# A nanobody against a Paenibacillus DUF2313 protein

The target is a DUF2313 domain-containing protein from Paenibacillus.

Target sequence: MSRKVTVPQLYALQLERIAANGLAADDIVAMLRRGSEAELAEKIDPEVKWDRLLGFAKDNWQAVETAVREGYRFPFITIGGIKNLLAIKFGKREGTDYRFQGDRIEELSLSSAEYNLLRSMIPLYWRFFSGDVVEQAERIRISIALQPQEELAVIVE

Starting nanobody, numbered sequentially along the chain: EVQLVESGGGLVQPGGSLTLSCAASGSTSGLIGMAWYRQAPGKKRELVAEIAVDGGTYYMDSVKGRFTISRDNAKNSVYLQMNSLRAEDTAVYYCAAVSLYSQDPEFEHWGQGTLVTVSS

This is the structural model for those sequences.
């Protein structure tokens, strides 16, 4: 089957803010097709610069519609992008649902479905691993950090 | 502090080619996600292409097949090979970068831009 489309993190997170309002995919697609900054500011979030997402959608419509209807993955995401994704899409908050220490997320509690979805969206250079794995019916506790330094040294060079 | 310097812009005929370069200097240790944006007169800045630390790429639809982003980690540089240029590619092109450890999902560092003019 088709691989998931990619959406750059800024636009993907703006899509997630829209989706967090409980709108059906058809309604999201229609709202984006209308292309009104004023409508998005009023109905979704007045603090977001919606012209960025709307400009992206105009030039990448097929990717945006596919992402809304079928999902997507990040070609690139920062630790801040992951924290925002966790808050906006998964309802996971620092201090309540996980700890942030330096450059890693720790003790993040996920259902199996949440884990599978998150892993499918996040590039593999973010390592997911378990510190204290206790299998319970549908809960997984993980940490997220960059790959070991030797792999990062190849990339950073 | 990361400093980004673009070069390679200029005047070119439709169908022509240009290679843009962006050299990063300063505190370039750590991970750098890098991208090219462009801004045409009277328009908003738009993402053209981005390249991840693992080499994964993204391209806006209108440049797919014509533009190629690449990076040279030894030189801390990113490139944009632009082929089959069209009048609508006329814009100031900006290099952008961000650390993977950034707490902000937006690009943090921007170059001054290099002008590409495609004139028929």
């Amino acid at each position: 089957m088709s691989r998931k489309v990619t959406v750059p993190q800024l636009y993907a997170l703006q899509l997630e803010r829209i989706a967090a309002n409980g709108l059906a995919a058809d309604d999201i697609v229609a709202m984006l097709r209308r292309g009104s900054e004023a409508e998005l500011a009023e109905k979704i979030d007045p603090e977001v610069k919606w012209d960025r997402l709307l400009g992206f959608a105009k030039d990448n419509w097929q990717a945006v519609e596919t992402a809304v209807r079928e999902g997507y993955r990040f070609p690139f995401i920062t630790i801040g992008g992951i924290k925002n994704l966790l808050a906006i899409k998964f309802g996971k908050r620092e201090g309540t649902d996980y700890r942030f220490q330096g450059d890693r997320i720790e003790e993040l509690s996920l259902s199996s479905a949440e884990y599978n979805l998150l892993r499918s969206m996040i590039p593999l250079y973010w390592r997911f691993f378990s510190g204290d794995v206790v299998e319970q019916a549908e809960r997984i506790r993980i940490s997220i950090a960059l790959q070991p330094q030797e792999e990062l040294a190849v990339i950073v060079e | 502090e990361v400093q980004l310097v673009e070069s390679g812009g200029g005047l070119v005929q439709p169908g022509g080619s240009l290679t843009l370069s962006c050299a990063a200097s300063g505190s370039t240790s750590g991970l750098i996600g890098m991208a090219w944006y462009r801004q045409a007169p009277g328009k908003k800045r738009e993402l053209v292409a981005e390249i991840a630390v693992d080499g994964g790429t993204y391209y806006m639809d209108s440049v797919k097949g014509r533009f190629t982003i690449s990076r040279d980690n030894a030189k801390n540089s990113v490139y944009l090979q632009m082929n089959s240029l069209r009048a609508e590619d006329t814009a100031v092109y900006y290099c952008a970068a961000v650390s993977l450890y950034s707490q902000d999902p937006e690009f943090e560092h921007w170059g001054q831009g290099t002008l590409v003019t495609v004139s028929s």

All structures here are computed, and every effect on binding is judged from those models rather than measured.

## The CDR3 and CDR1 loops

Glu106Arg is predicted to loosen the binder's hold relative to the template, meaning the best design so far, here the starting sequence. Glu106 in CDR3 forms a salt bridge with target Arg52. Arginine reaches target Leu10, but it replaces that bridge with two neighboring positive charges, which probably explains the loss.

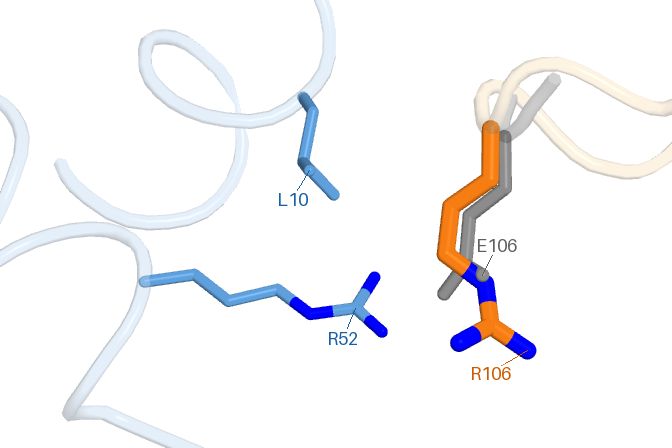
Glu106Arg, with the old side chain in gray, the new one in orange, and target Leu10 and Arg52 in blue. These views use one predicted model apiece and draw its polar contacts as dashes; only those that persist from model to model count as bonds in the text.

With Leu31Ile in the sequence, affinity is expected to stay about the same. Neither isomer makes a lasting contact with the target from this CDR1 position. The template keeps leucine, since only changes that improve on it are carried forward.

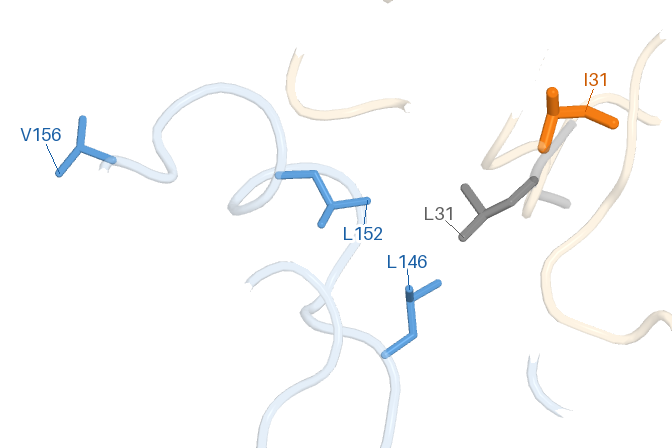
Leu31Ile, shown with target Leu146, Leu152 and Val156.

In the modelled complex, the Leu100Pro variant binds about as favorably as the template. Leu100 in CDR3 rests against target Leu146 and makes a main-chain hydrogen bond with target Ile79. Proline keeps both and adds target Trp126. Elsewhere, binder Tyr58 gains packing against target Asn60 while binder Asp54 leaves target Tyr125, so the shifts may offset each other.

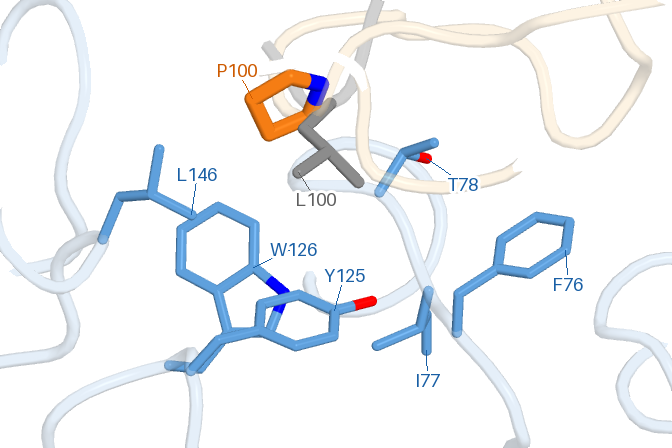
Leu100Pro among target Phe76, Tyr125, Trp126 and Leu146.

The computed effect of Leu31Phe is to leave binding much as it is. Where leucine had no steady partner, the larger ring reaches target Leu146, Gln149 and Leu152. The contacts do not explain why this extra packing brings no benefit.

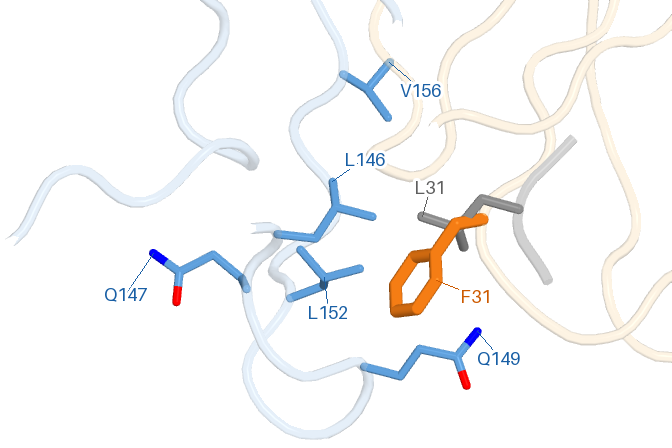
Leu31Phe, shown with target Leu146, Gln149 and Leu152.

## Aromatic side chains of CDR2 and CDR3

Tyr58Glu leaves the predicted hold far looser than the template's. Tyr58 in CDR2 lies against target Pro8 and Phe56 and hydrogen-bonds to target Asn60. With glutamate, the complex cannot be modelled reliably, so there are no new contacts to read. A flexible, charged side chain is presumably a poor substitute for a ring on this largely nonpolar patch.

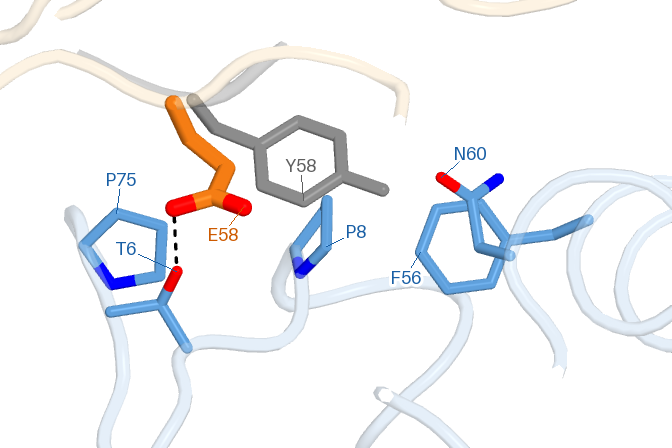
Tyr58Glu, shown with target Pro8, Phe56 and Asn60.

Once Tyr58Asp is in place, expected affinity is far lower. Again the binder finds no dependable placement. Aspartate is shorter than glutamate but shares its charge, and either could fail through loss of the ring, the cost of burying a carboxylate against target Pro8 and Phe56, or both.

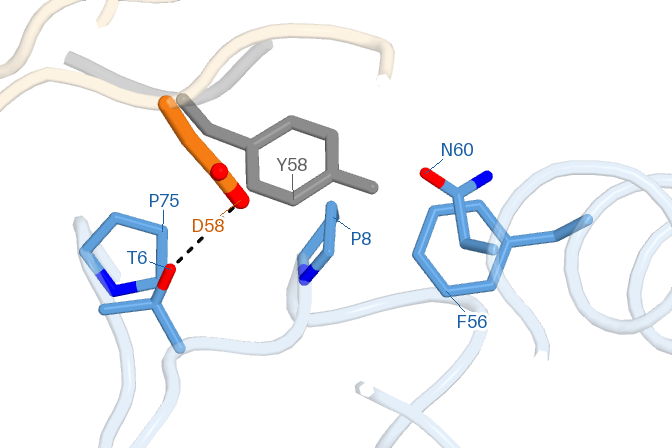
Tyr58Asp, shown with target Pro8, Phe56 and Asn60.

In the models, the Phe107Ile variant binds less favorably than the template. Phe107 in CDR3 meets the ring of target Phe76, whereas isoleucine has no stable contact with the target. Hydrophobicity alone seems insufficient here, and the position probably needs the reach of the aromatic side chain.

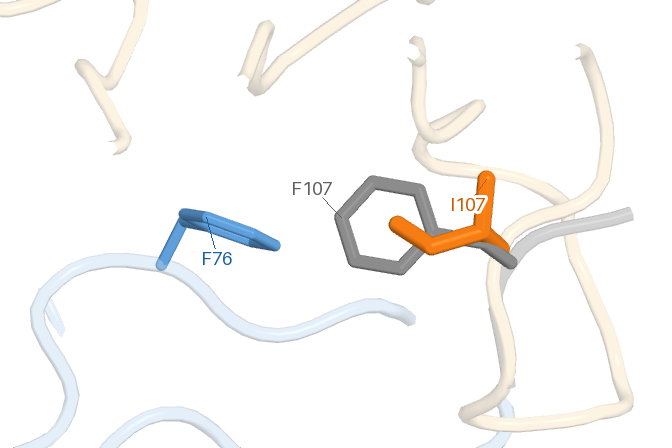
Phe107Ile beside target Phe76.

## Along CDR3 and CDR2

Leu100Ala is predicted to strengthen binding, and this variant becomes the template. Alanine preserves the backbone bond to target Ile79 and the contact with target Leu146, and adds target Trp126. Binder Ile32 also settles against target Phe76 and Ile77. Proline reached Trp126 without benefit, so the likelier explanation is that the small methyl group lets neighboring CDR1 sit closer.

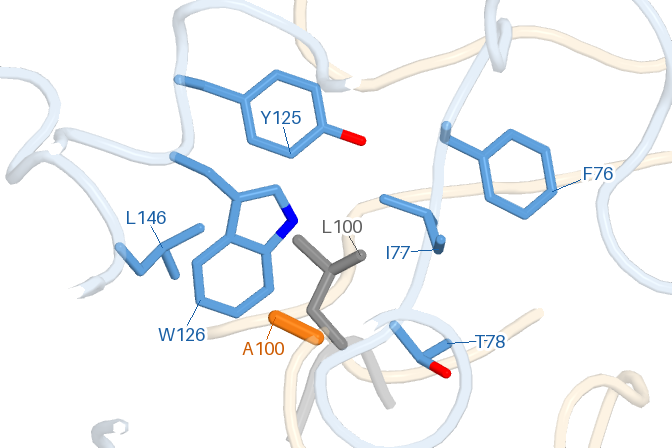
Leu100Ala among target Phe76, Ile77, Trp126 and Leu146.

Tyr59Gln leaves the modelled grip about where it was. Although it is next to binder Tyr58 in CDR2, this residue only grazes target Asn60 as either tyrosine or glutamine, so its side chain appears to contribute little.

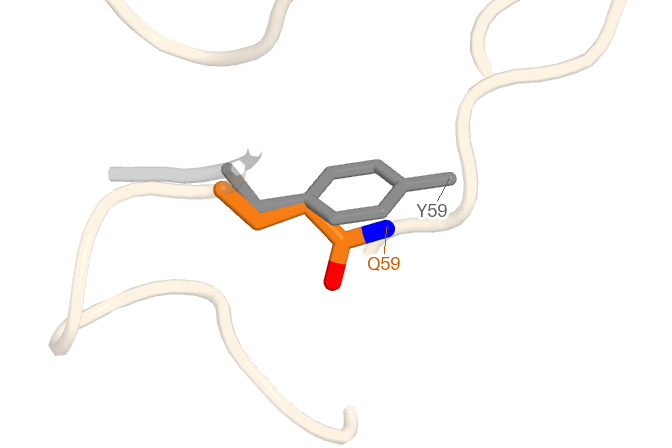
Tyr59Gln, with no target residue near enough to be drawn.

With Gln103Glu, predicted affinity is essentially unchanged. The hydrogen bond from this CDR3 residue to target Lys83 becomes a salt bridge. A charge pair need not beat a neutral hydrogen bond, perhaps because the extra attraction is spent on removing water from the carboxylate.

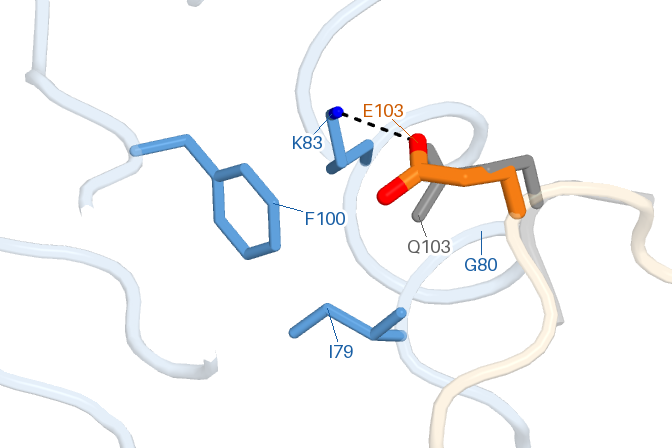
Gln103Glu, shown with target Gly80, Lys83 and Phe100.

The Val98Thr/Tyr101Asn variant is computed to bind about as well as the template. In CDR3, Val98 touches target Phe76 and Thr78, and threonine keeps only Phe76. Tyr101 lies against target Asp103 and Leu146, while asparagine merely brushes target Ile79 and Asp103. Binder Ile32 also loses target Ile77. These losses appear to be tolerated, though neither change is tested alone.

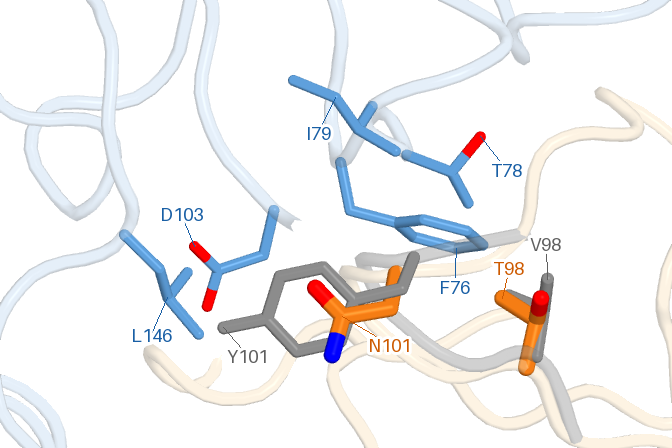
Val98Thr/Tyr101Asn, shown with target Phe76, Thr78, Asp103 and Leu146.

Val53Ile has little predicted effect on binding. Both side chains lean on target Tyr125 from CDR2, and the added carbon finds no new partner. Binder Glu46 is no longer close to the like charge of target Asp59, but that brings no evident gain.

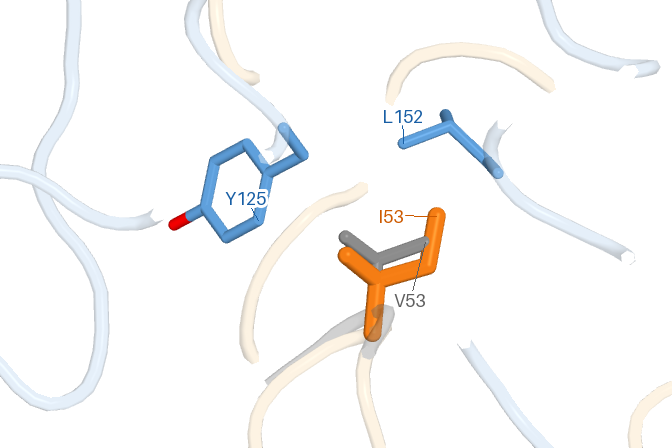
Val53Ile beside target Tyr125 and Leu152.

Glu50Leu/Tyr101His leaves the computed hold much as it was. In CDR2, leucine keeps glutamate's contacts with target Pro8 and Phe76 and adds target Pro75. In CDR3, histidine retains target Asp103 but loses target Leu146. A gain at one site could mask a loss at the other, or both changes could be neutral.

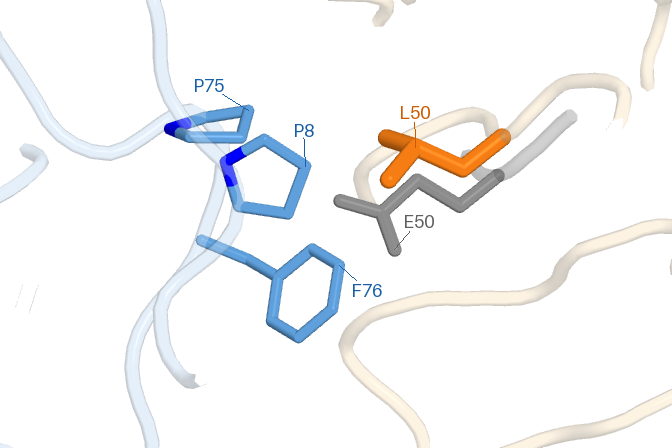
The Glu50Leu change among target Pro8, Pro75 and Phe76.

After Asp54Val/Gln103Ala, affinity is expected to be about the same. Valine sits against target Tyr125 as aspartate did. Alanine gives up the hydrogen bond to target Lys83 and only skims target Gly80 and Asn84. Binder Ile32 loses target Ile77 and Thr78, and binder Val53 loses target Tyr125. The bond to Lys83 therefore looks dispensable, unless the new valine compensates.

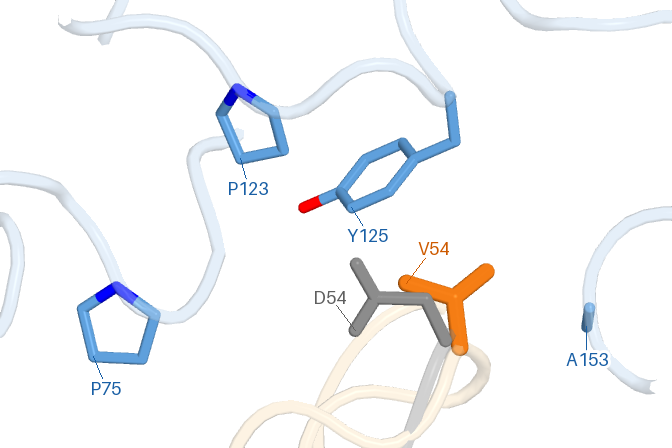
The Asp54Val change, shown with target Pro75, Pro123, Tyr125 and Ala153.

In the predicted complex, the Tyr58Phe/Asp104Ala variant binds more favorably, and both changes enter the template. Phenylalanine keeps the ring against target Thr6, Pro8 and Phe56 while losing the hydrogen bond to target Asn60. Binder residue 104 bonds to target Thr78 through its backbone before and after, and binder Pro105 loses its backbone bond to target Gln9. No new contact accounts for the gain. Shedding polar groups may make the surface cheaper to bury, but neither change can be credited alone.

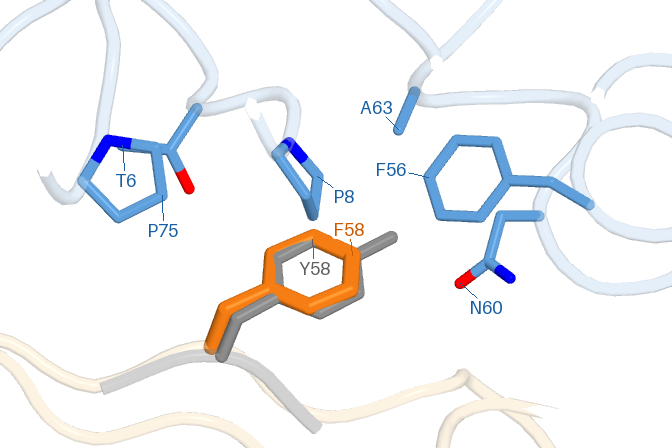
The Tyr58Phe change among target Thr6, Pro8, Phe56 and Asn60.

Glu106Asp makes little difference to modelled binding. The shorter acid loses contact with target Leu10 but keeps the salt bridge to target Arg52. Set beside the arginine variant, this suggests that charge matters more than length at binder position 106.

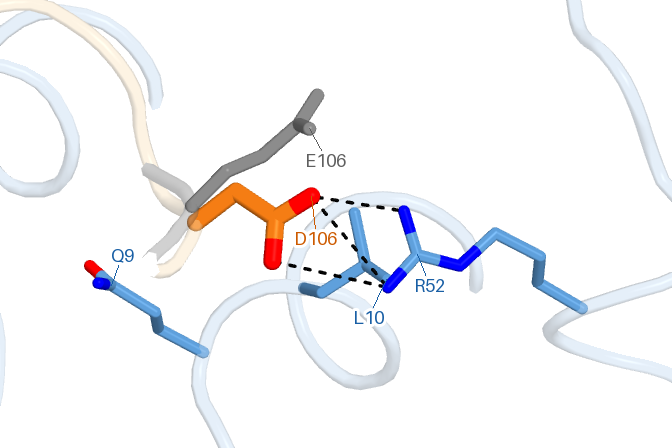
Glu106Asp, shown with target Gln9, Leu10 and Arg52.

## Around target Phe76

Gly33Gln leaves the predicted hold far looser. Gly33 in CDR1 scarcely reaches target Phe76, whereas glutamine presses against it. Binder Glu50 and Ala52 both lose that ring, and binder Ala104 loses its backbone bond to target Thr78. The new side chain probably acts as a wedge, and the contacts that binder Pro105 gains with target Gln9 and Leu10 do not make up for it.

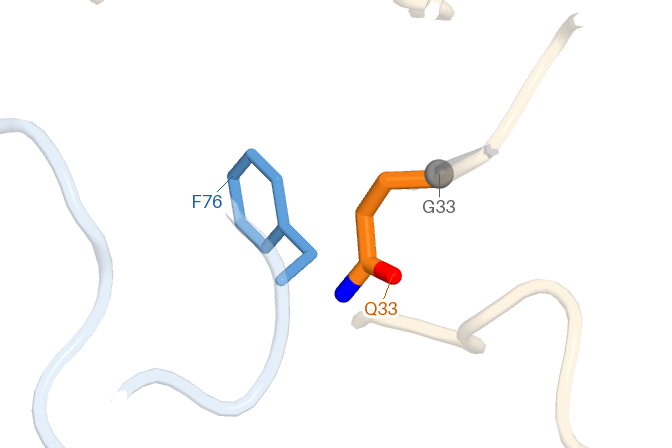
Gly33Gln beside target Phe76.

With Ala52Gly in the sequence, predicted affinity is higher, and the change joins the template. Alanine in CDR2 rests on target Phe76, while glycine only brushes that ring and target Pro75. Removing the methyl group seems to let the binder reseat. Its Glu50 gains target Pro75, its Phe58 gains target Asn60, and its framework Asn73 hydrogen-bonds to the backbone of target Leu152. In exchange, binder Lys44 loses a salt bridge to target Asp51, binder Asp61 its packing against target Asn60, and binder Ala104 its backbone bond to target Thr78.

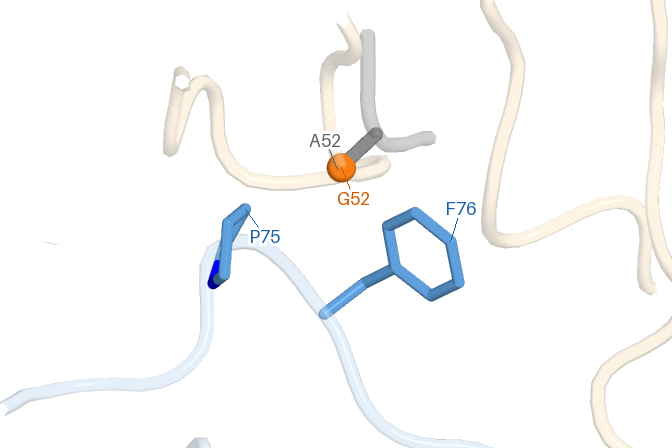
Ala52Gly beside target Pro75 and Phe76.

## The whole interface

The best design overall carries Ala52Gly/Tyr58Phe/Leu100Ala/Asp104Ala. It is predicted to bind far better than the starting nanobody, and its interface is modelled with confidence.

Final sequence: EVQLVESGGGLVQPGGSLTLSCAASGSTSGLIGMAWYRQAPGKKRELVAEIGVDGGTFYMDSVKGRFTISRDNAKNSVYLQMNSLRAEDTAVYYCAAVSAYSQAPEFEHWGQGTLVTVSS

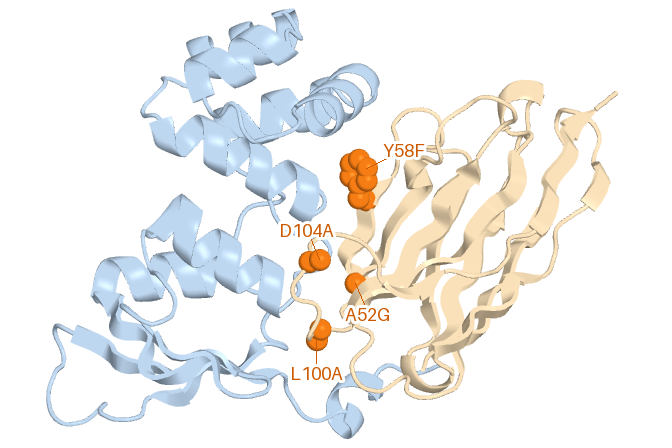
The final complex, with the target in pale blue, the binder in pale orange, and side chains that differ from the start as orange spheres.

The predictions favor a binder that surrounds target Phe76 without crowding it. Binder Ile32, Glu50, Val98 and the ring of Phe107 supply the packing, while glycines at 33 and 52 leave room. They also favor an aromatic ring at binder position 58 against target Pro8 and Phe56, where the hydroxyl can go, at least alongside Ala104. In CDR3, they favor alanine at 100, main-chain bonds from residues 100 and 102 to target Ile79 and Gly80, and an acid of either length at 106 facing target Arg52.

Binder positions 31, 53, 54, 59, 101 and 103 tolerate the changes tried, as do 50 and 98, though several were changed only in pairs. By these predictions, the things to avoid in the binder are an acid at 58, a positive charge at 106, loss of the ring at 107, and a bulky side chain at 33.